Shaping a minibinder for a FrmR family regulator

How does a small protein cover a surface where oily side chains lie right beside charged ones? It has to shield the first kind from water while leaving the second with water or a polar partner. That is the problem posed by a largely helical site on a DNA-binding FrmR family transcriptional regulator from the Bacteroidota/Chlorobiota group.

The target sequence is: MQLSDDKREDFRSRLSRIEGQVRGVQRMVEEDRYCGDVLNQIHSVQQALKSVERKILRNHLETCLTDAVQSGDEEARQEGYDEFMNLLKTRI

The starting binder, 85 residues long, is: MSEEEAEEIYEIGEELKKKFEKLVKEYKEKKGSDERVEEIAEQFEKNFEKLKNLYENGKLDEDQMQFHLSILKFLNFLLANMVKQ

The predicted pose of the binder on its target:
């Protein structure tokens, strides 16, 4: 995966915040907090991870489309499209 | 995001659906059945249903709606290229 410096820092920063949220869940379990509250926080972590996943997929789509425009090789373009389709099948 | 912005995104999605259905029909008429086209159509339906659900249930999350719309645009582009070849 090739990222611009700005996107690399954005993804790193988002994942760092999610790491903090996971540590928060650990503390709630250690404190014997109400399970509904723990499950709600786990759900928030899951939603935050899904958001990062969508951003990574959108970035990859943009890269695939940019490379396709710059490539004079039709076979390479089709391989990139096929790769992206395969990523979608396992995640959507 | 505002209801007006979400409506615009959903309207674009509906137009893409109409175009996609025409492309599928055109592909079948010219080239017959194709497993790749079936996979593309399945992905289109899944993403359109996600977009529709977000809009109709008032879950107007711009990130999610734009994500699914981007996929619909890509799948239309891909099928259009296959029809031309």
């Amino acid at each position: 995966m090739q990222l611009s410096d700005d996107k690399r820092e954005d993804f790193r920063s988002r994942l760092s915040r999610i790491e903090g949220q996971v540590r928060g869940v650990q503390r709630m379990v250690e404190e014997d907090r109400y399970c509904g509250d723990v499950l709600n926080q786990i759900h928030s972590v899951q939603q935050a991870l899904k958001s990062v996943e969508r951003k990574i997929l959108r970035n990859h789509l943009e890269t695939c489309l940019t490379d396709a425009v710059q490539s004079g090789d039709e076979e390479a373009r089709q391989e990139g499209y096929d790769e992206f389709m395969n990523l979608l099948k396992t995640r959507i | 995001m505002s209801e007006e912005e979400a409506e615009e995104i959903y309207e674009i999605g509906e137009e893409l659906k109409k175009k996609f259905e025409k492309l599928v029909k055109e592909y079948k008429e010219k080239k017959g059945s194709d497993e790749r086209v079936e996979e593309i159509a399945e992905q289109f339906e899944k993403n359109f249903e996600k977009l529709k659900n977000l809009y109709e249930n008032g879950k107007l999350d711009e990130d999610q709606m734009q994500f699914h719309l981007s996929i619909l645009k890509f799948l239309n582009f891909l099928l259009a290229n296959m029809v031309k070849q």

All structures here are predictions, and each verdict on binding is computed from them rather than measured. Every round makes substitutions in the baseline, the best design so far.

What happens with N47K/Q85H, which changes the binder's second helix and its last residue? The result is a poorer predicted binder. N47 only grazes target I92, while the longer lysine lies against target L88 and hydrogen-bonds to the I92 backbone. At the binder's tip, histidine gives up the hydrogen bond from Q85 to target E74. Either change could carry the cost.

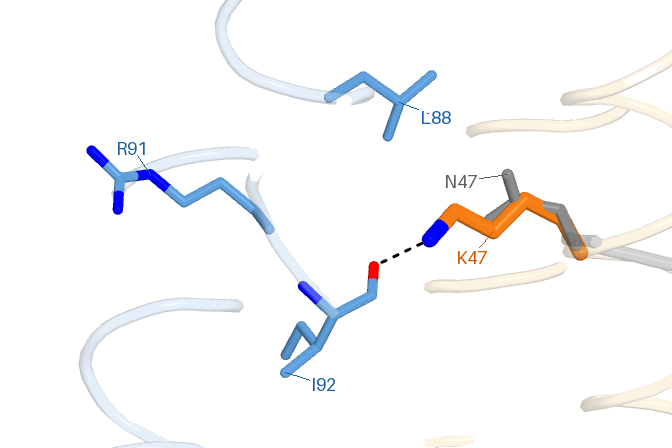
N47K near target L88, R91 and I92, with the old side chain in gray, the new one in orange and target residues in blue. The close-ups each come from a single predicted structure, whose polar contacts are dashed; the text follows the consensus of the predictions, so the two can differ.

How does L75F/N81H, in the third helix, compare with the baseline? Its predicted effect is negative. Binder L75 touches target M85, and phenylalanine adds target F84 and L88, while the new histidine reaches target V69. Target Y81 trades binder F74 and F77 for partners on the second helix, and binder L78 loses target M85. Added contact at the substituted positions evidently need not improve the whole interface.

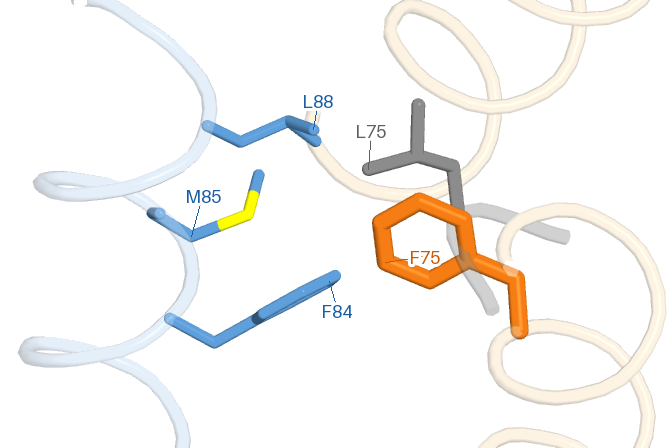
L75F beside target F84, M85 and L88.

What if E39Q/F67W removes a charge from the second helix and enlarges a ring on the third? This is a far poorer predicted binder, with no reliable placement on the target. In the baseline, binder E39 forms a salt bridge with target K89, and F67 nestles among target R54, L57, R58 and I92. Tryptophan may be too bulky there, though its effect cannot be separated from that of the lost charge.

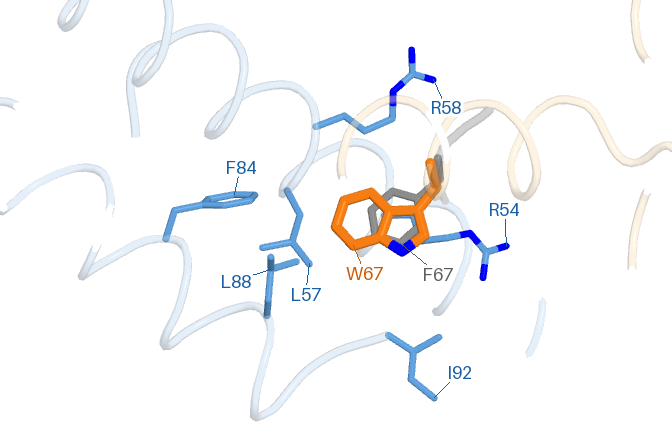
F67W among target R54, L57, R58, F84, L88 and I92.

How do two aromatic rings fare, introduced as Q43F/D63Y? The predicted effect is strongly negative, and the modelled complex becomes uncertain. Binder Q43, on the second helix, originally rests against target M85 and L88, while D63, on the third, pairs with target R54 and K55. Tyrosine cannot form those salt bridges, which plausibly accounts for part of the loss.

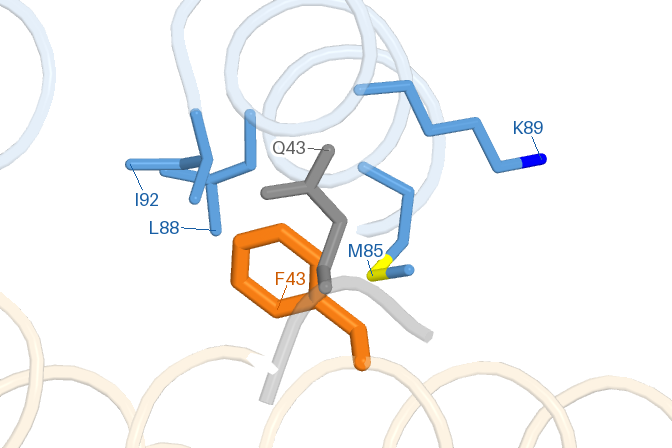
Q43F with target M85, L88, K89 and I92.

And what of the tyrosine pair Q43Y/F67Y? It gives a poorer predicted binder. Y43 keeps target M85 and exchanges L88 for K89 and I92. Y67 retains target R54 and L57 and hydrogen-bonds to the R91 backbone, but lets go of R58 and I92. Elsewhere new polar links form, while the third helix loses packing against target Y81 and M85. The polar gains may not repay the disturbed packing.

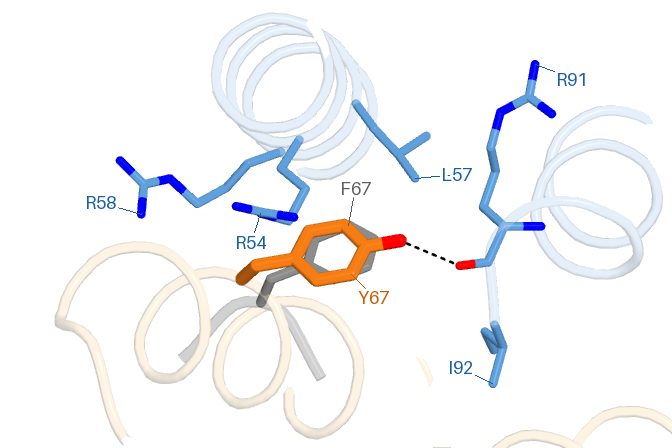
F67Y amid target R54, L57, R58, R91 and I92.

Suppose the tyrosines go in as E39Y/Q64Y instead? The design is a much poorer predicted binder and has no dependable docked position. Binder E39 can no longer offer its charge to target K89, and a large ring replaces Q64, which leans on target R54 from the third helix. Without a trustworthy structure, the cause stays open.

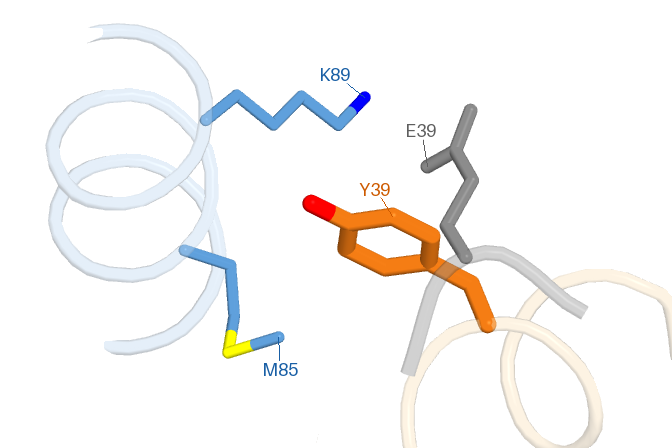
E39Y next to target M85 and K89.

What does D63N/Q64Y do at neighbouring positions of the third helix? Here the predicted effect is negative. Y64 lies against target R54, as the glutamine does. Neutral N63 hydrogen-bonds to target S51 and touches K55, but the salt bridges are gone, as are the contacts of binder I71 with target F84 and binder F77 with target Y81. Since asparagine nearly matches aspartate in shape, the result hints that charge matters beside this basic patch.

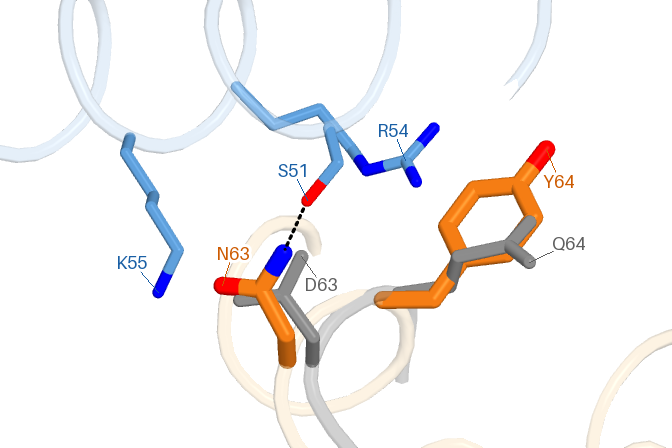
D63N/Q64Y facing target S51, R54 and K55.

Where does Q66W/F67D, a turn further along that helix, lead? It leads to a far poorer predicted binder, whose position on the target is unresolved. Binder Q66 only skims target R58 in the baseline, whereas F67 covers target L57 and I92 and lies along R54 and R58. Aspartate might seem a match for the arginines, but it is probably too short and polar to replace the ring.

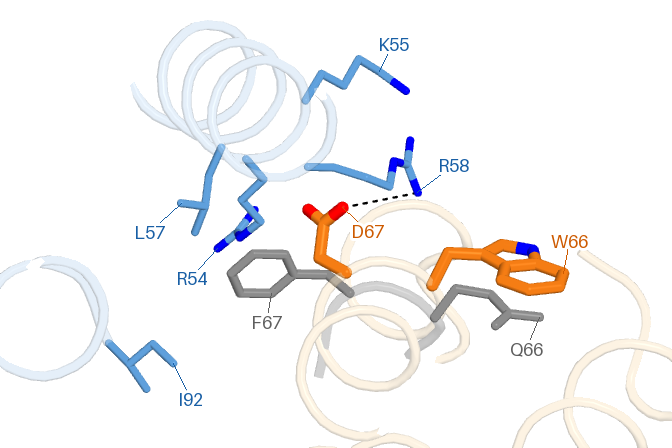
Q66W/F67D with target R54, K55, L57, R58 and I92.

What follows when Q64E/K84A makes the binder more acidic? The predicted effect is negative. E64 rests against target R54 without forming a salt bridge, and binder position 84 has no lasting contact as either residue. Target Y81 again switches from the binder's third helix to its second, and binder L75 loses target M85. The local contacts offer no clear explanation, but they show that nearby opposite charges do not always pair.

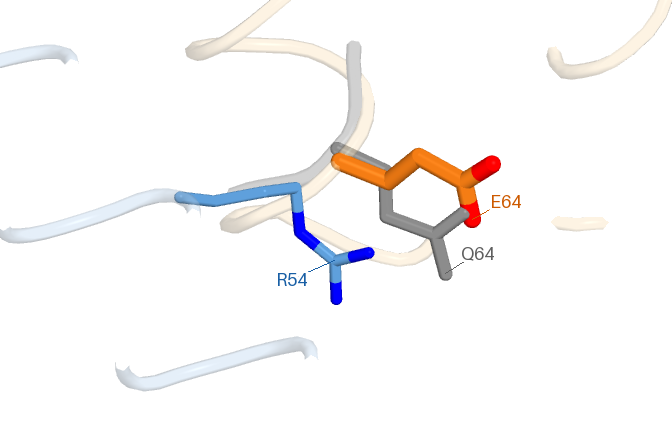
Q64E alongside target R54.

How does the second helix take K46L/N47K, which moves a lysine along by one position? This design is a poorer predicted binder. Both original residues brush target I92. Afterwards L46 has no consistent partner, K47 meets target L88, and binder R36 gains a salt bridge to target D82. Both designs containing N47K fall behind, which casts suspicion on it, though neither tests it alone.

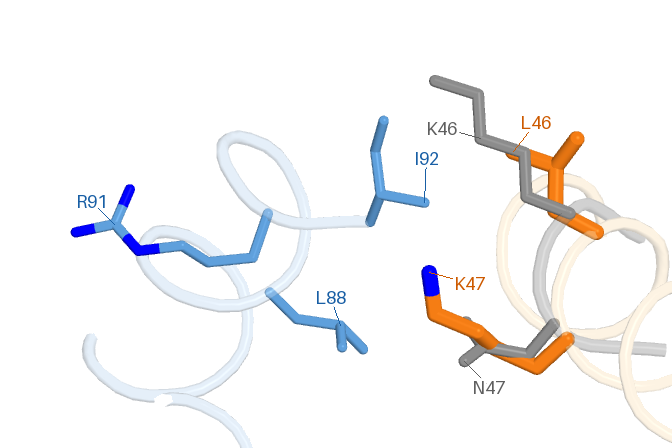
K46L/N47K near target L88, R91 and I92.

What comes of Q64F/L78D, toward opposite ends of the third helix? A large negative effect is predicted, and no credible arrangement of the complex emerges. Binder Q64 ordinarily touches target R54, and L78 sits against target Y81 and M85. Burying a carboxylate strips away its water at considerable cost, so L78D is the likelier culprit.

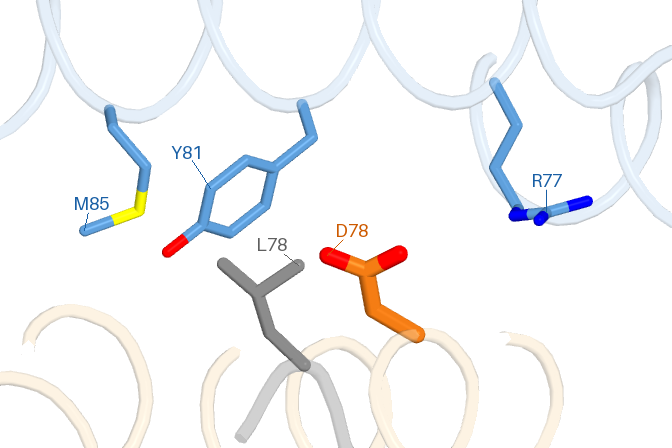
L78D beside target R77, Y81 and M85.

Does I40N/Q43M, which rearranges polar and oily groups on the second helix, change anything? The predicted effect is about neutral, and the baseline stays. Binder position 40 remains at the fringe of target M85. M43 keeps target M85 and L88 and extends to K89 and I92. A flexible, nonpolar chain seems tolerated there, although the two substitutions could be offsetting each other.

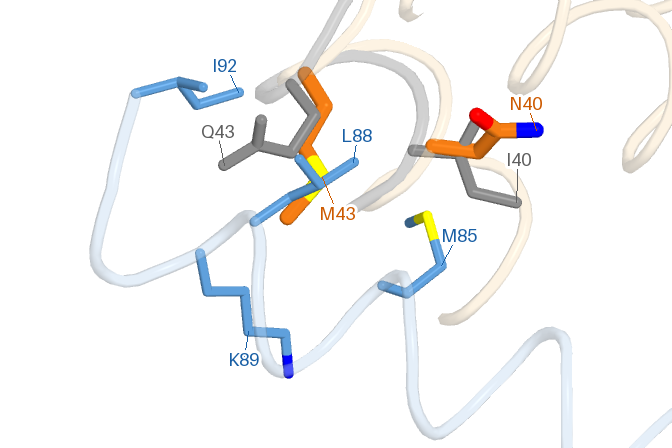
I40N/Q43M with target M85, L88, K89 and I92.

What about F20L/Q85H, in the first helix and at the binder's tip? It makes a poorer predicted binder. Binder position 20 has no regular contact with the target before or after, so any influence probably acts through the fold. H85 again forfeits the hydrogen bond to target E74, and binder F77 parts from target Y81. The repeated setback with Q85H suggests that the glutamine is useful, without proving it.

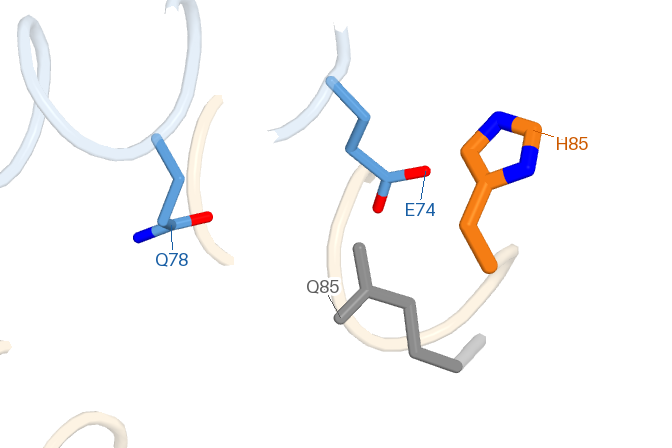
Q85H near target E74 and Q78.

Which way does E39G/Q64R go, removing an acid and adding a base? It is about as good a predicted binder as the baseline, and is not carried forward. Glycine loses the salt bridge to target K89 and only grazes M85. R64 lies against target R54 despite their shared positive charge. The salt bridge from binder E39 therefore appears dispensable, at least in this combination.

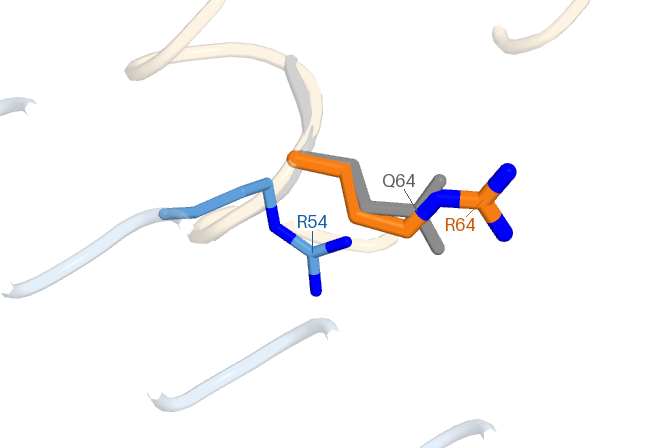
Q64R alongside target R54.

What if D63Q/F67D shifts the negative charge one turn along the third helix? The predicted effect is sharply negative, leaving the binding geometry in doubt. The pair removes both the acid that engages target R54 and K55 and the ring that covers target L57 and I92. Both designs with F67D fare this way, consistent with a need for nonpolar bulk at that position.

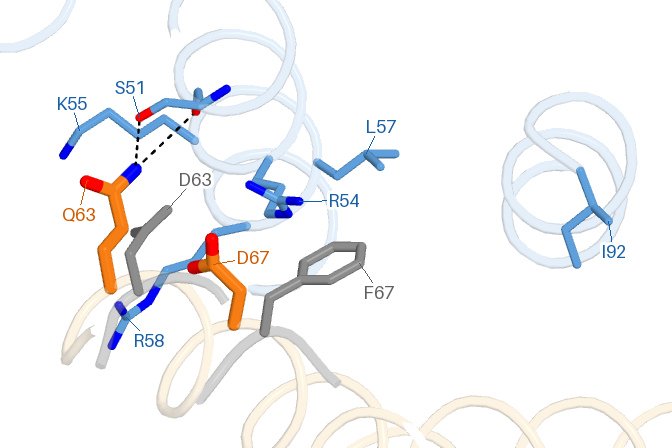
D63Q/F67D among target S51, R54, K55, L57, R58 and I92.

How does E39S/F74M play out across the second and third helices? It yields a far better predicted binder and becomes the baseline. S39 replaces the salt bridge to target K89 with a hydrogen bond. Binder F74 contacts target L61, L65, Y81, F84 and M85; methionine keeps L61, L65 and F84, releases Y81 and M85, and adds E62.

The surroundings adjust too. Binder R36, S70 and I71 gain target Q78, R58 and I92, respectively, while binder I71, L75 and F77 lose target F84, M85 and Y81. Methionine is oily but can bend where a ring cannot, which may let the helices settle together more comfortably. The credit nevertheless belongs to the pair, since neither substitution is tried alone.

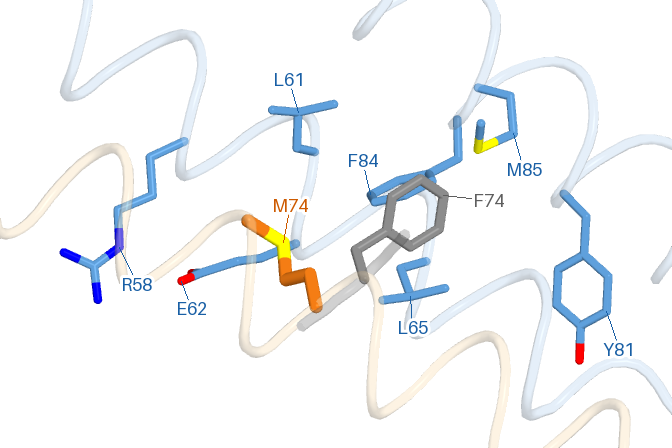
F74M surrounded by target R58, L61, E62, L65, Y81, F84 and M85.

What happens when F77T/N81S puts smaller, hydroxyl-bearing side chains late in the third helix of this baseline? The predicted effect is positive, and both substitutions are kept. Binder F77 now touches target L65 and V69, and threonine retains only L65. Serine preserves the contact of binder N81 with target V69. On the second helix, R36 and I40 gain target Y81, and K46 hydrogen-bonds to the backbone of target L88. Meanwhile binder S39, Q64 and F67 lose target K89, R54 and R58, respectively. Less bulk on one helix may allow the other to draw closer.

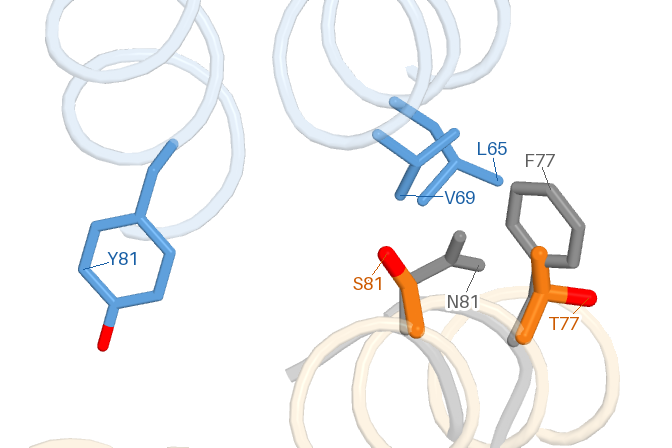
F77T/N81S with target L65, V69 and Y81.

And how does the second helix respond to Q43G/K46R? Predicted binding is essentially unchanged, so the baseline stands. Glycine keeps only a trace of the contact between binder Q43 and target L88. K46 hydrogen-bonds to the backbone of target L88 and I92, whereas arginine holds only L88, and binder I71 loses target L61 and L88. The contacts do not explain why these losses cost so little.

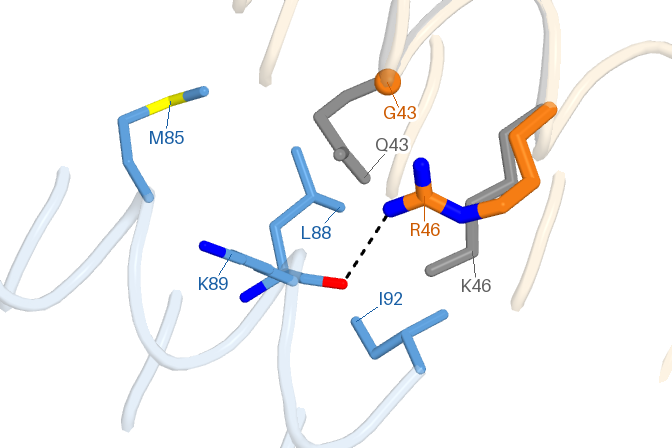
Q43G/K46R near target M85, L88, K89 and I92.

The best design overall carries E39S/F74M/F77T/N81S. It is a far better predicted binder than the start, and its interface is modelled with confidence.

Its sequence is: MSEEEAEEIYEIGEELKKKFEKLVKEYKEKKGSDERVESIAEQFEKNFEKLKNLYENGKLDEDQMQFHLSILKMLNTLLASMVKQ

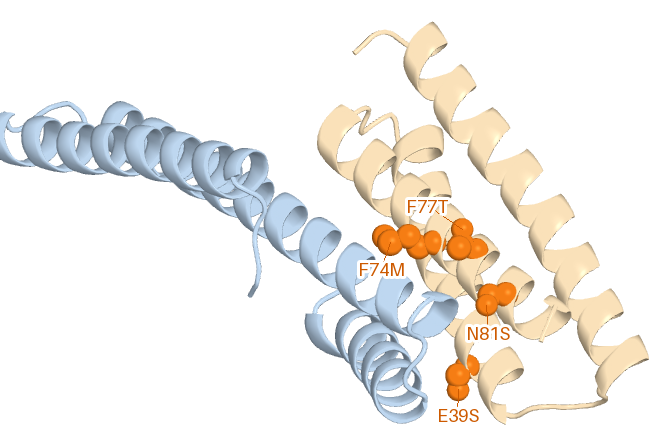
The whole final complex, with the target in pale blue, the binder in pale orange and the side chains of E39S/F74M/F77T/N81S as orange spheres.

So what does this target want from a binder? The predictions favor a nonpolar stripe along the third helix. Binder F67 meets target R54, L57 and I92, and binder I71, M74, L75 and L78 together cover target L61, L65, Y81, F84 and L88. The gains come with flexible methionine at binder position 74 paired with serine at 39, and with small side chains at 77 and 81, facing target L65 and V69.

Around that stripe, the favored design has an acid at binder position 63 for target R54, lysines at 46 and 50 for the backbone at the target's end, and R36 and I40 against target Y81. Binder positions 43 and 64 look more permissive, accepting methionine or glycine at the former and arginine at the latter, although every design with an aromatic ring at either falls behind.

The predictions argue against replacing binder F67, neutralizing D63 or putting a charge at L78, and more tentatively against N47K and Q85H. Because the substitutions all come in pairs, each of these single-position preferences is an inference. Taken together, they favor side chains that fit the target's oily surface over ones that simply add bulk.